Researcher: A phenylalanine on one of the target's strands stands out among the acidic residues nearby. The target is an anti-sigma factor antagonist from Bacteroidota, and the binder is an antibody Fv.

The target sequence is: MDVEKENFSDVMVLTLVAKDANLSRSDIFKEYVFEEIESGESNIVISFENVEYLDSSFLGALVAILKKLTPIGGKLVLVELNNDIQNLFELTRLDKIFIIRNSVDSAYIEFKK

The starting design is: VH: DVQLQESGPSLVKPSQTLSLTCSVTGDLSNIGIWSWIRKFPGNRLEYMGYVFLGEFYKYNPSLKSRISITRDTSKNQYYLDLNSVTTEDTATYYCANRRGKYWGQGTLVTVSA VL: DIVLTQSPATLSVTPGNSVSLSCRASQSVGSRLHWYQQKSHESPRLLIKFMNMRDSGIPSRFSGSGSGTDFTLSINSVETEDFGMYFCQQRNQFPYTFGGGTKLEIK

This is the structural model for those sequences.
Amino acid sequence: MDVEKENFSDVMVLTLVAKDANLSRSDIFKEYVFEEIESGESNIVISFENVEYLDSSFLGALVAILKKLTPIGGKLVLVELNNDIQNLFELTRLDKIFIIRNSVDSAYIEFKK
Amino acid sequence: DVQLQESGPSLVKPSQTLSLTCSVTGDLSNIGIWSWIRKFPGNRLEYMGYVFLGEFYKYNPSLKSRISITRDTSKNQYYLDLNSVTTEDTATYYCANRRGKYWGQGTLVTVSA
Amino acid sequence: DIVLTQSPATLSVTPGNSVSLSCRASQSVGSRLHWYQQKSHESPRLLIKFMNMRDSGIPSRFSGSGSGTDFTLSINSVETEDFGMYFCQQRNQFPYTFGGGTKLEIK
């Protein structure tokens, strides 16, 4: 899975370059983010601007990333979810586990509190 | 939906500062990084620069120290200041988000004595 | 700066026929190449992002392909509303740059 990366100070923004966030991409993305965390990144924004569909394997990857960040005091913010994906998070109650914001700038503000 | 509108003078004299405002309305939840782009006579587009949160700036080196892009978060406005203009700065100026999804309608600025 | 060279400069086509517009980068931009349409008196409209992804609401007759340095915008069965300017843009390396454009006009 191709990912656009940009850092703003100590916040890393990852934009997923895929329409489908599914099983074939979930492990590769997770391992990419784990490598970034192990190299020192702890404040991570993931943008779903391009993503139209995601499945349970990708949700599992997101949970794993959150679990890796929690012990080191890191934060994960998800942004730009479309309505279908937002509904999926609500139906699975993952909206209560993840910090979800509408935009990169509102996500950045979350890290400054 | 996000709406962008450029405003400012349509005529500026050489050596003066060109100052433009981009007013943003609508659903601001998908707005993060704001750009100014200009289109010269002859259809050449130039990416002038961007600002994120009023803290992070990148300016096209071709504009050197002449350019400033700023944000007023209280008014949802973004500003372009271009110092020491010449007739070669005559162009249609657009504000847009960095990813190019949302554009203003453009404002023609003529630099003439 | 990464130079984007678009060809041809002008492309004349009869509606219903298919066309391909070329954009070549002076160095690799990966998949970070985007395509815009601009009609007279309008703002640019994003068509294709990240080489091959249609933006929301863009008709399926538009498609993008390529890799690295060589990119193509394809319009299958051109419609009269498709006439205008087409620009490519790279956002792999700042400053971001645009190609010189291709004018698509009626034959």

How do they meet?

Modeller: All the structures and binding outcomes here come from computation, not measurement. Numbering runs sequentially along each chain; HC and LC mark the binder's heavy and light chains, and unprefixed residues are the target's. That phenylalanine, Phe8, lies beside a helix bearing Val104, Asp105 and Tyr108, and HC CDR-H2 covers this patch. CDR-H3 reaches Glu6 and Glu49, while the LC meets Asp2, Glu4, Val17 to Lys19 and Asn50.

Researcher: HC Arg99 in CDR-H3 hydrogen-bonds to Thr15 and forms salt bridges with Glu49 and Glu80. What does HC R99M do?

Modeller: Predicted affinity decreases sharply, and the mutant has no reliable docked position. Methionine keeps much of the length but has neither charge nor hydrogen-bond donors, so it probably cannot satisfy this acidic patch.

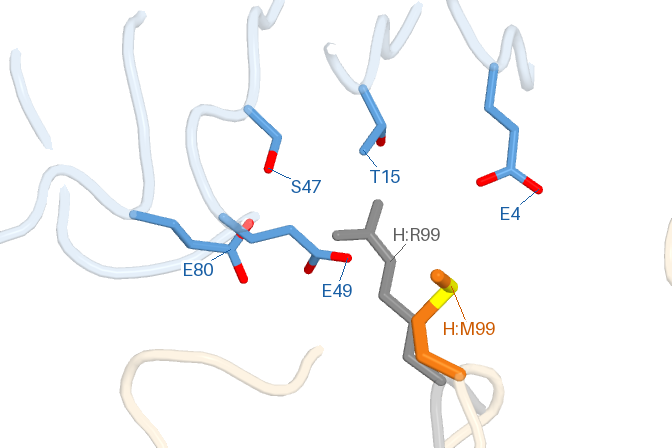
HC R99M is shown with target Glu4, Thr15, Glu49 and Glu80, the old side chain in gray, the new in orange and target residues in blue. Here and below, any dashes link polar atoms that lie close in one sampled model; the description keeps to bonds found in a majority of the models.

Researcher: LC Ser31 in CDR-L1 hydrogen-bonds to Asp2. What about LC S31K?

Modeller: It is expected to hurt. The lysine makes a salt bridge with Asp2, but HC Ser29 loses its backbone pairing with Ser103, and HC Leu53 leaves Asp105. Accommodating the longer side chain may shift the whole Fv.

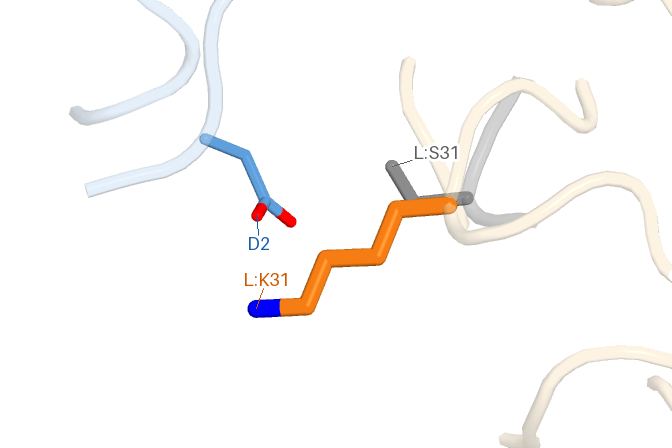
LC S31K is shown beside target Asp2.

Researcher: HC Phe52 in CDR-H2 rests against Phe8, Val104, Asp105 and Tyr108. How does HC F52A fare?

Modeller: The modelled interface deteriorates. Alanine reaches only Phe8. HC Leu53 picks up Phe8 and Val104, but HC Phe56 loses Tyr108. A methyl group probably leaves too much of the ring's space empty.

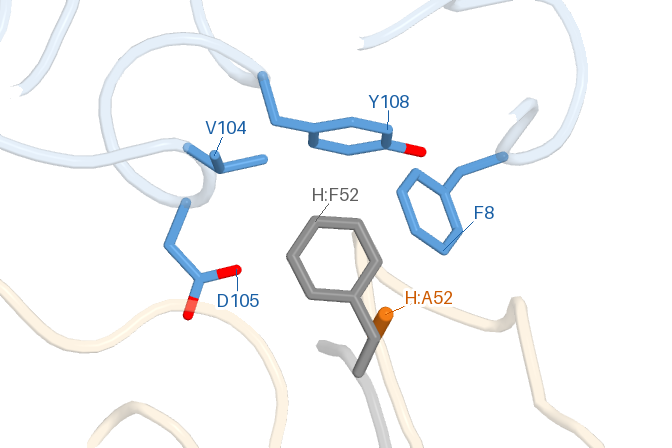
HC F52A is shown with target Phe8, Val104, Asp105 and Tyr108.

Researcher: Take HC N30G, R99K and G100L together. HC Asn30 only grazes Glu80, Asn102 and Ser103, HC Arg99 holds Thr15, Glu49 and Glu80, and HC Gly100 has no lasting contact.

Modeller: The combination is predicted to destabilize the complex severely, and its placement is uncertain. Lysine keeps the charge without arginine's broad hydrogen-bonding group, and leucine could distort the loop, but their effects cannot be separated from each other or from HC N30G.

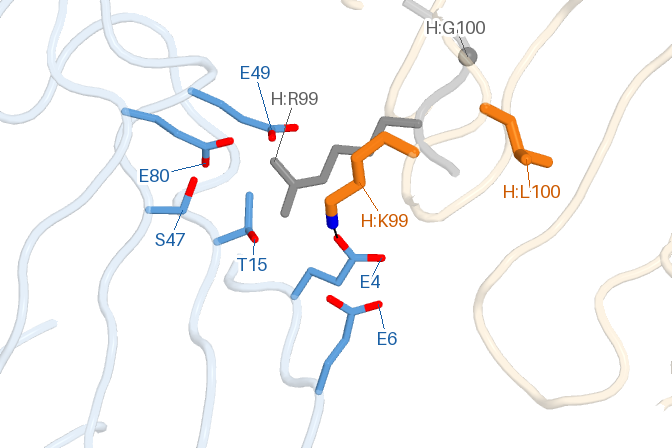
HC R99K and G100L are shown with target Glu4, Glu6, Thr15, Glu49 and Glu80.

Researcher: And HC F52M, replacing the ring that lies between Phe8 and the helix?

Modeller: Predicted affinity decreases. Methionine reaches Phe8, Val104 and Tyr108 but misses Asp105, and LC Phe50 slips off Asn50. A flexible chain seems to fit here less well than a flat phenyl ring.

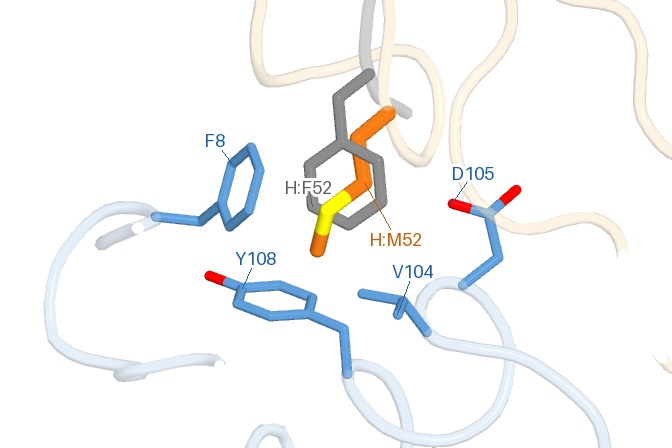
HC F52M is shown with target Phe8, Val104, Asp105 and Tyr108.

Researcher: LC Arg54 in CDR-L2 just brushes Lys19. Does LC R54S matter?

Modeller: Predicted affinity is essentially unchanged, so the starting design remains the current lead. The serine's backbone hydrogen-bonds to Lys19, while LC Phe50 loses Asn50. This peripheral side chain probably contributes little.

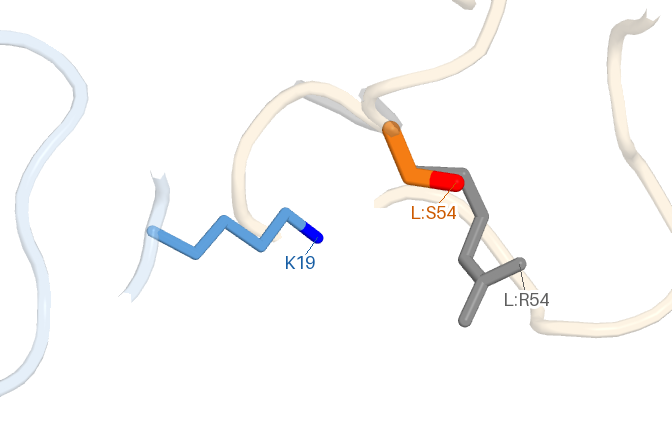
LC R54S is shown beside target Lys19.

Researcher: What happens with HC N30S in CDR-H1, where the asparagine skims Glu80, Asn102 and Ser103?

Modeller: That replacement is expected to hurt, and no dependable binding geometry emerges. Such faint original contacts do not explain the decline.

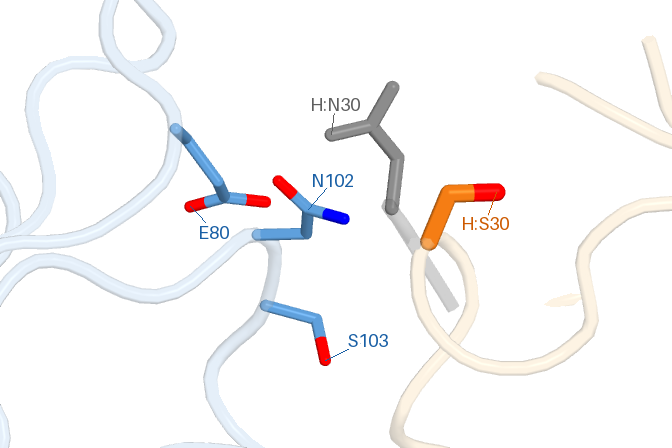
HC N30S is shown with target Glu80, Asn102 and Ser103.

Researcher: Consider HC S29T with F52V. The serine touches Asn102 and hydrogen-bonds to Ser103, and the phenylalanine spans Phe8, Val104, Asp105 and Tyr108.

Modeller: The modelled interface deteriorates badly, leaving the pose in doubt. Valine's small size fits the earlier losses at HC position 52, though threonine's extra methyl could also disturb the pairing with Ser103.

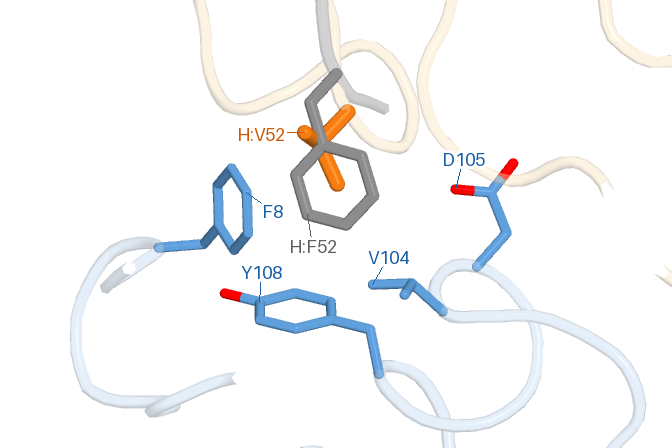
HC F52V is shown with target Phe8, Val104, Asp105 and Tyr108.

Researcher: What of HC I31L, HC F56Y and LC M51I? HC Ile31 lightly touches Ser103 and Asp105, HC Phe56 lies against Phe8, Ser9 and Tyr108, and LC Met51 makes no consistent contact.

Modeller: Together they are predicted to destabilize the complex. All are conservative, and without a trustworthy pose the contacts cannot say which is responsible.

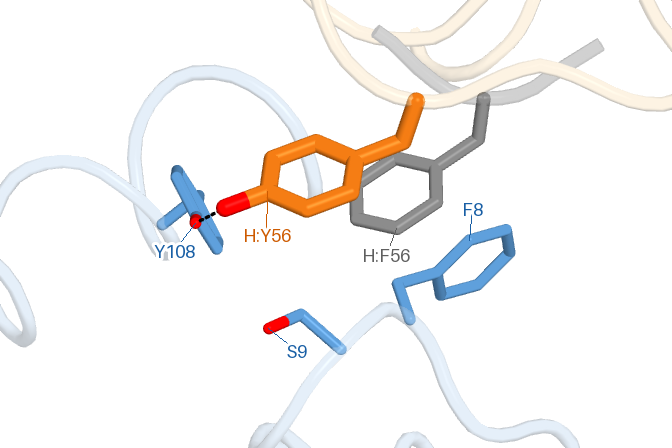
HC F56Y is shown with target Phe8, Ser9 and Tyr108.

Researcher: LC Arg32 in CDR-L1 forms a salt bridge with Asp2 and a hydrogen bond to the Val3 backbone. What does LC R32L do?

Modeller: Predicted affinity increases, making this mutant the current lead. Leucine settles against Glu4. HC Arg98 gains a salt bridge to Glu4, HC Tyr50 trades its Glu6 hydrogen bond for packing on Phe8, and the HC Gly32 backbone bonds to Asp105, although HC Ser29 loses some of its hold. The exposed salt bridge may have been worth less than the reseating that leucine allows.

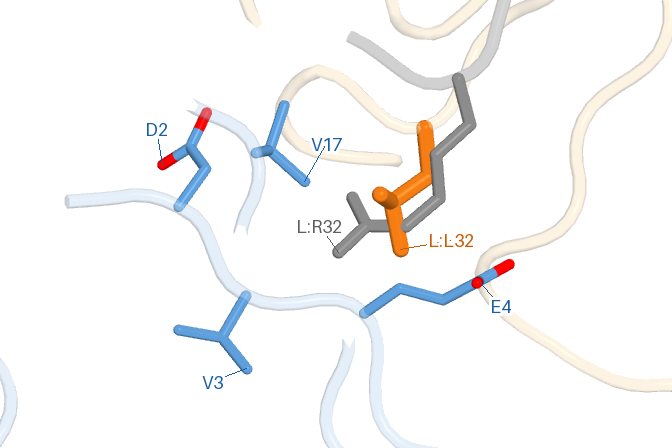
LC R32L is shown with target Asp2, Val3, Glu4 and Val17.

Researcher: On that background, how do HC N30G, HC F56Y and LC G30S fare? HC Asn30 now rests on Ser103, HC Phe56 touches Ser9 and Tyr108, and LC Gly30 has no regular partner.

Modeller: The modelled interface improves, and all three enter the current lead. The HC Gly30 backbone hydrogen-bonds to Ser103, HC Tyr56 covers Phe8 and Ser9, and LC Ser30 hydrogen-bonds to Asp2. The new bonds may outweigh the lost contacts of HC Phe52 with Asp105 and HC Arg98 with Glu4, but no replacement can be credited alone. Both HC changes appeared in earlier losing mutants, so context evidently matters.

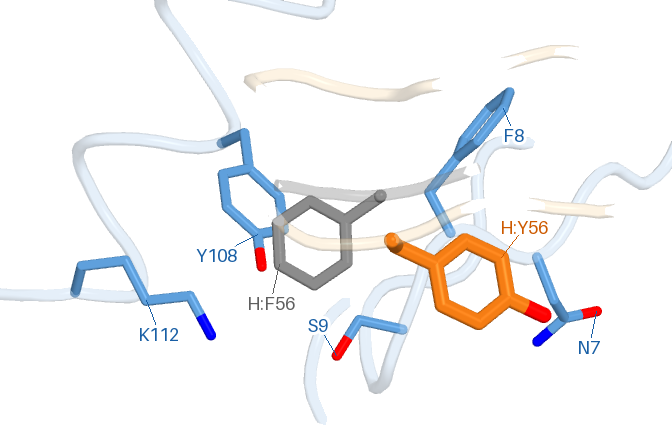
HC F56Y is shown with target Asn7, Phe8, Ser9, Tyr108 and Lys112.

Researcher: How about HC G32D with LC M53Q? The glycine's backbone bonds to Asp105, and the methionine lies across Val17, Ala18, Lys19 and Asn50.

Modeller: This pair is expected to hurt. Glutamine hydrogen-bonds to Asn50 and the Val17 backbone but leaves Ala18. Aspartate sits against Asp105 without the old backbone bond, and the LC Lys49 salt bridge to Glu49 disappears. Repulsion between the aspartates, poorer nonpolar packing, or both could account for it.

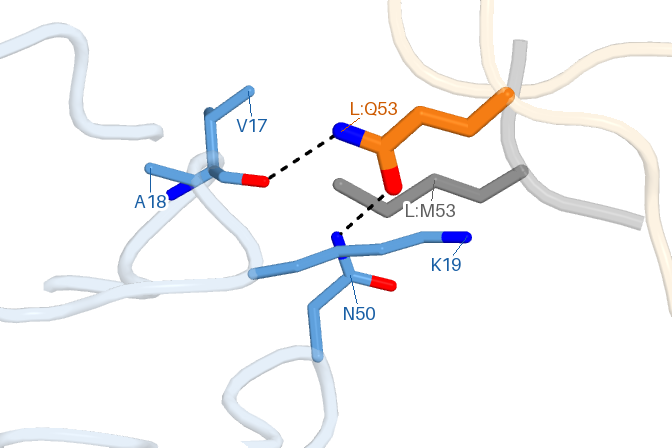
LC M53Q is shown with target Val17, Ala18, Lys19 and Asn50.

Researcher: In the current lead, HC Phe52 contacts Phe8 and Tyr108. What does HC F52Y bring?

Modeller: A large decrease in predicted affinity. Tyrosine also reaches Val104 and Asp105 and hydrogen-bonds to the Val104 backbone, but HC Ile31 loses its backbone bond to Asp105, and LC Arg91 its salt bridge to Glu6. The hydroxyl may be costly to bury or may displace the Fv; the contacts alone hardly explain so large a drop.

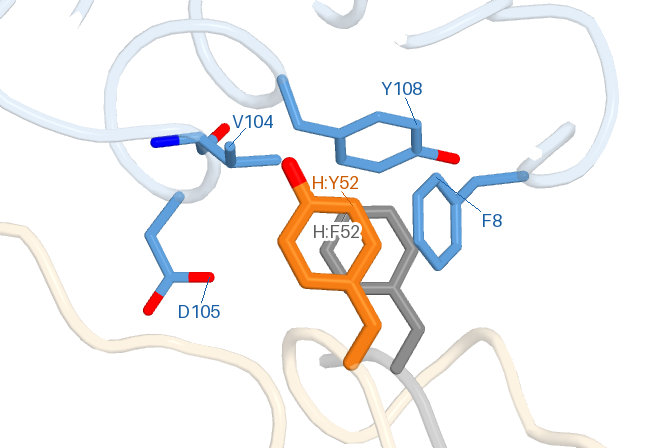
HC F52Y is shown with target Phe8, Val104, Asp105 and Tyr108.

Researcher: In CDR-H1, the HC Ile31 backbone bonds to Asp105, and HC Ile33 leans on Phe8. What about HC I31L with I33T?

Modeller: They are predicted to stabilize the complex, and both join the current lead. Threonine keeps the Phe8 contact, leucine only grazes Asp105, and HC Phe52 regains Asp105, while LC Lys49 lets go of Glu49 and Asn50. The smaller threonine might give the ring room to settle, but the contacts offer no clear explanation, and neither change is isolated.

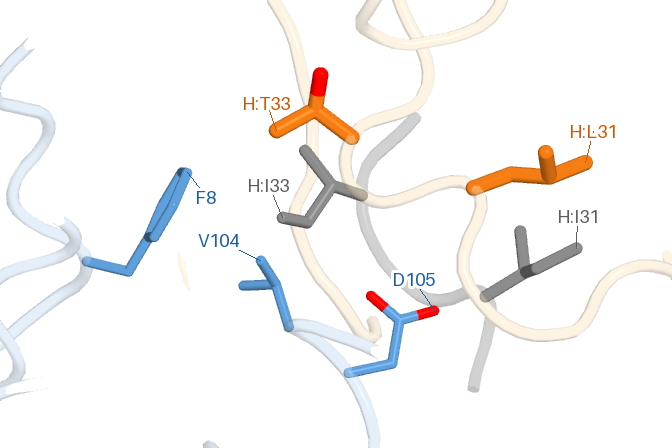
HC I33T and I31L are shown with target Phe8, Val104 and Asp105.

Researcher: HC Arg99 now pairs with Glu4 and Glu49 and bonds to Thr15, while LC Phe50 covers Glu4, Val17 and Asn50. How do HC R99H and LC F50N fare together?

Modeller: The modelled interface deteriorates greatly. Histidine scarcely reaches Glu49, and asparagine retains only Val17. New hydrogen bonds to Glu6 and Asn50 elsewhere apparently cannot make up for losing both the charged anchor and the aromatic cover.

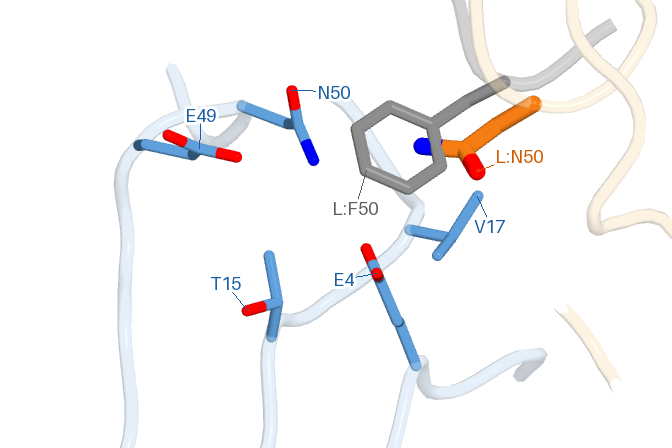
LC F50N is shown with target Glu4, Thr15, Val17, Glu49 and Asn50.

Researcher: Which design comes out best overall?

Modeller: The one carrying HC N30G, I31L, I33T and F56Y with LC G30S and R32L. Its predicted affinity is far above the starting design's, and its interface is modelled with confidence.

Its sequence is: VH: DVQLQESGPSLVKPSQTLSLTCSVTGDLSGLGTWSWIRKFPGNRLEYMGYVFLGEYYKYNPSLKSRISITRDTSKNQYYLDLNSVTTEDTATYYCANRRGKYWGQGTLVTVSA VL: DIVLTQSPATLSVTPGNSVSLSCRASQSVSSLLHWYQQKSHESPRLLIKFMNMRDSGIPSRFSGSGSGTDFTLSINSVETEDFGMYFCQQRNQFPYTFGGGTKLEIK

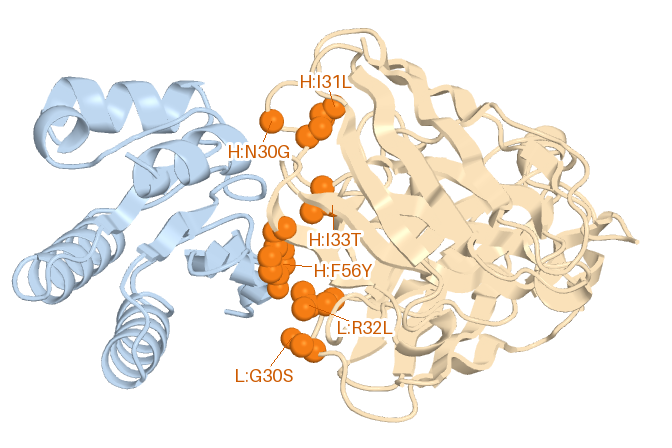
The final complex is shown with the target in pale blue, the binder in pale orange and side chains that differ from the start as orange spheres.

Researcher: So what does this target want from a binder?

Modeller: The predictions favor an aromatic cluster around Phe8, with phenylalanine at HC 52 reaching Val104, Asp105 and Tyr108, flanked by HC Tyr50, Leu53 and Tyr56. They favor arginine at HC 99 for Glu4, Thr15 and Glu49, with HC Arg98 and LC Arg91 pairing with Glu4 and Glu6. Near Asp2 they prefer small hydrogen-bonding serines, with leucine at LC 32 against Glu4, so an acidic partner does not always call for a positive charge. The best design also keeps nonpolar LC Phe50 and Met53 over Val17, and glycine at HC 32 beside Asp105.

The predictions argue against smaller, flexible or hydroxylated substitutes for HC Phe52, against replacing HC Arg99, and against lysine at LC 31. Less certainly, since these changes come in combinations, they disfavor an acid facing Asp105 and polar side chains at LC 50 and 53.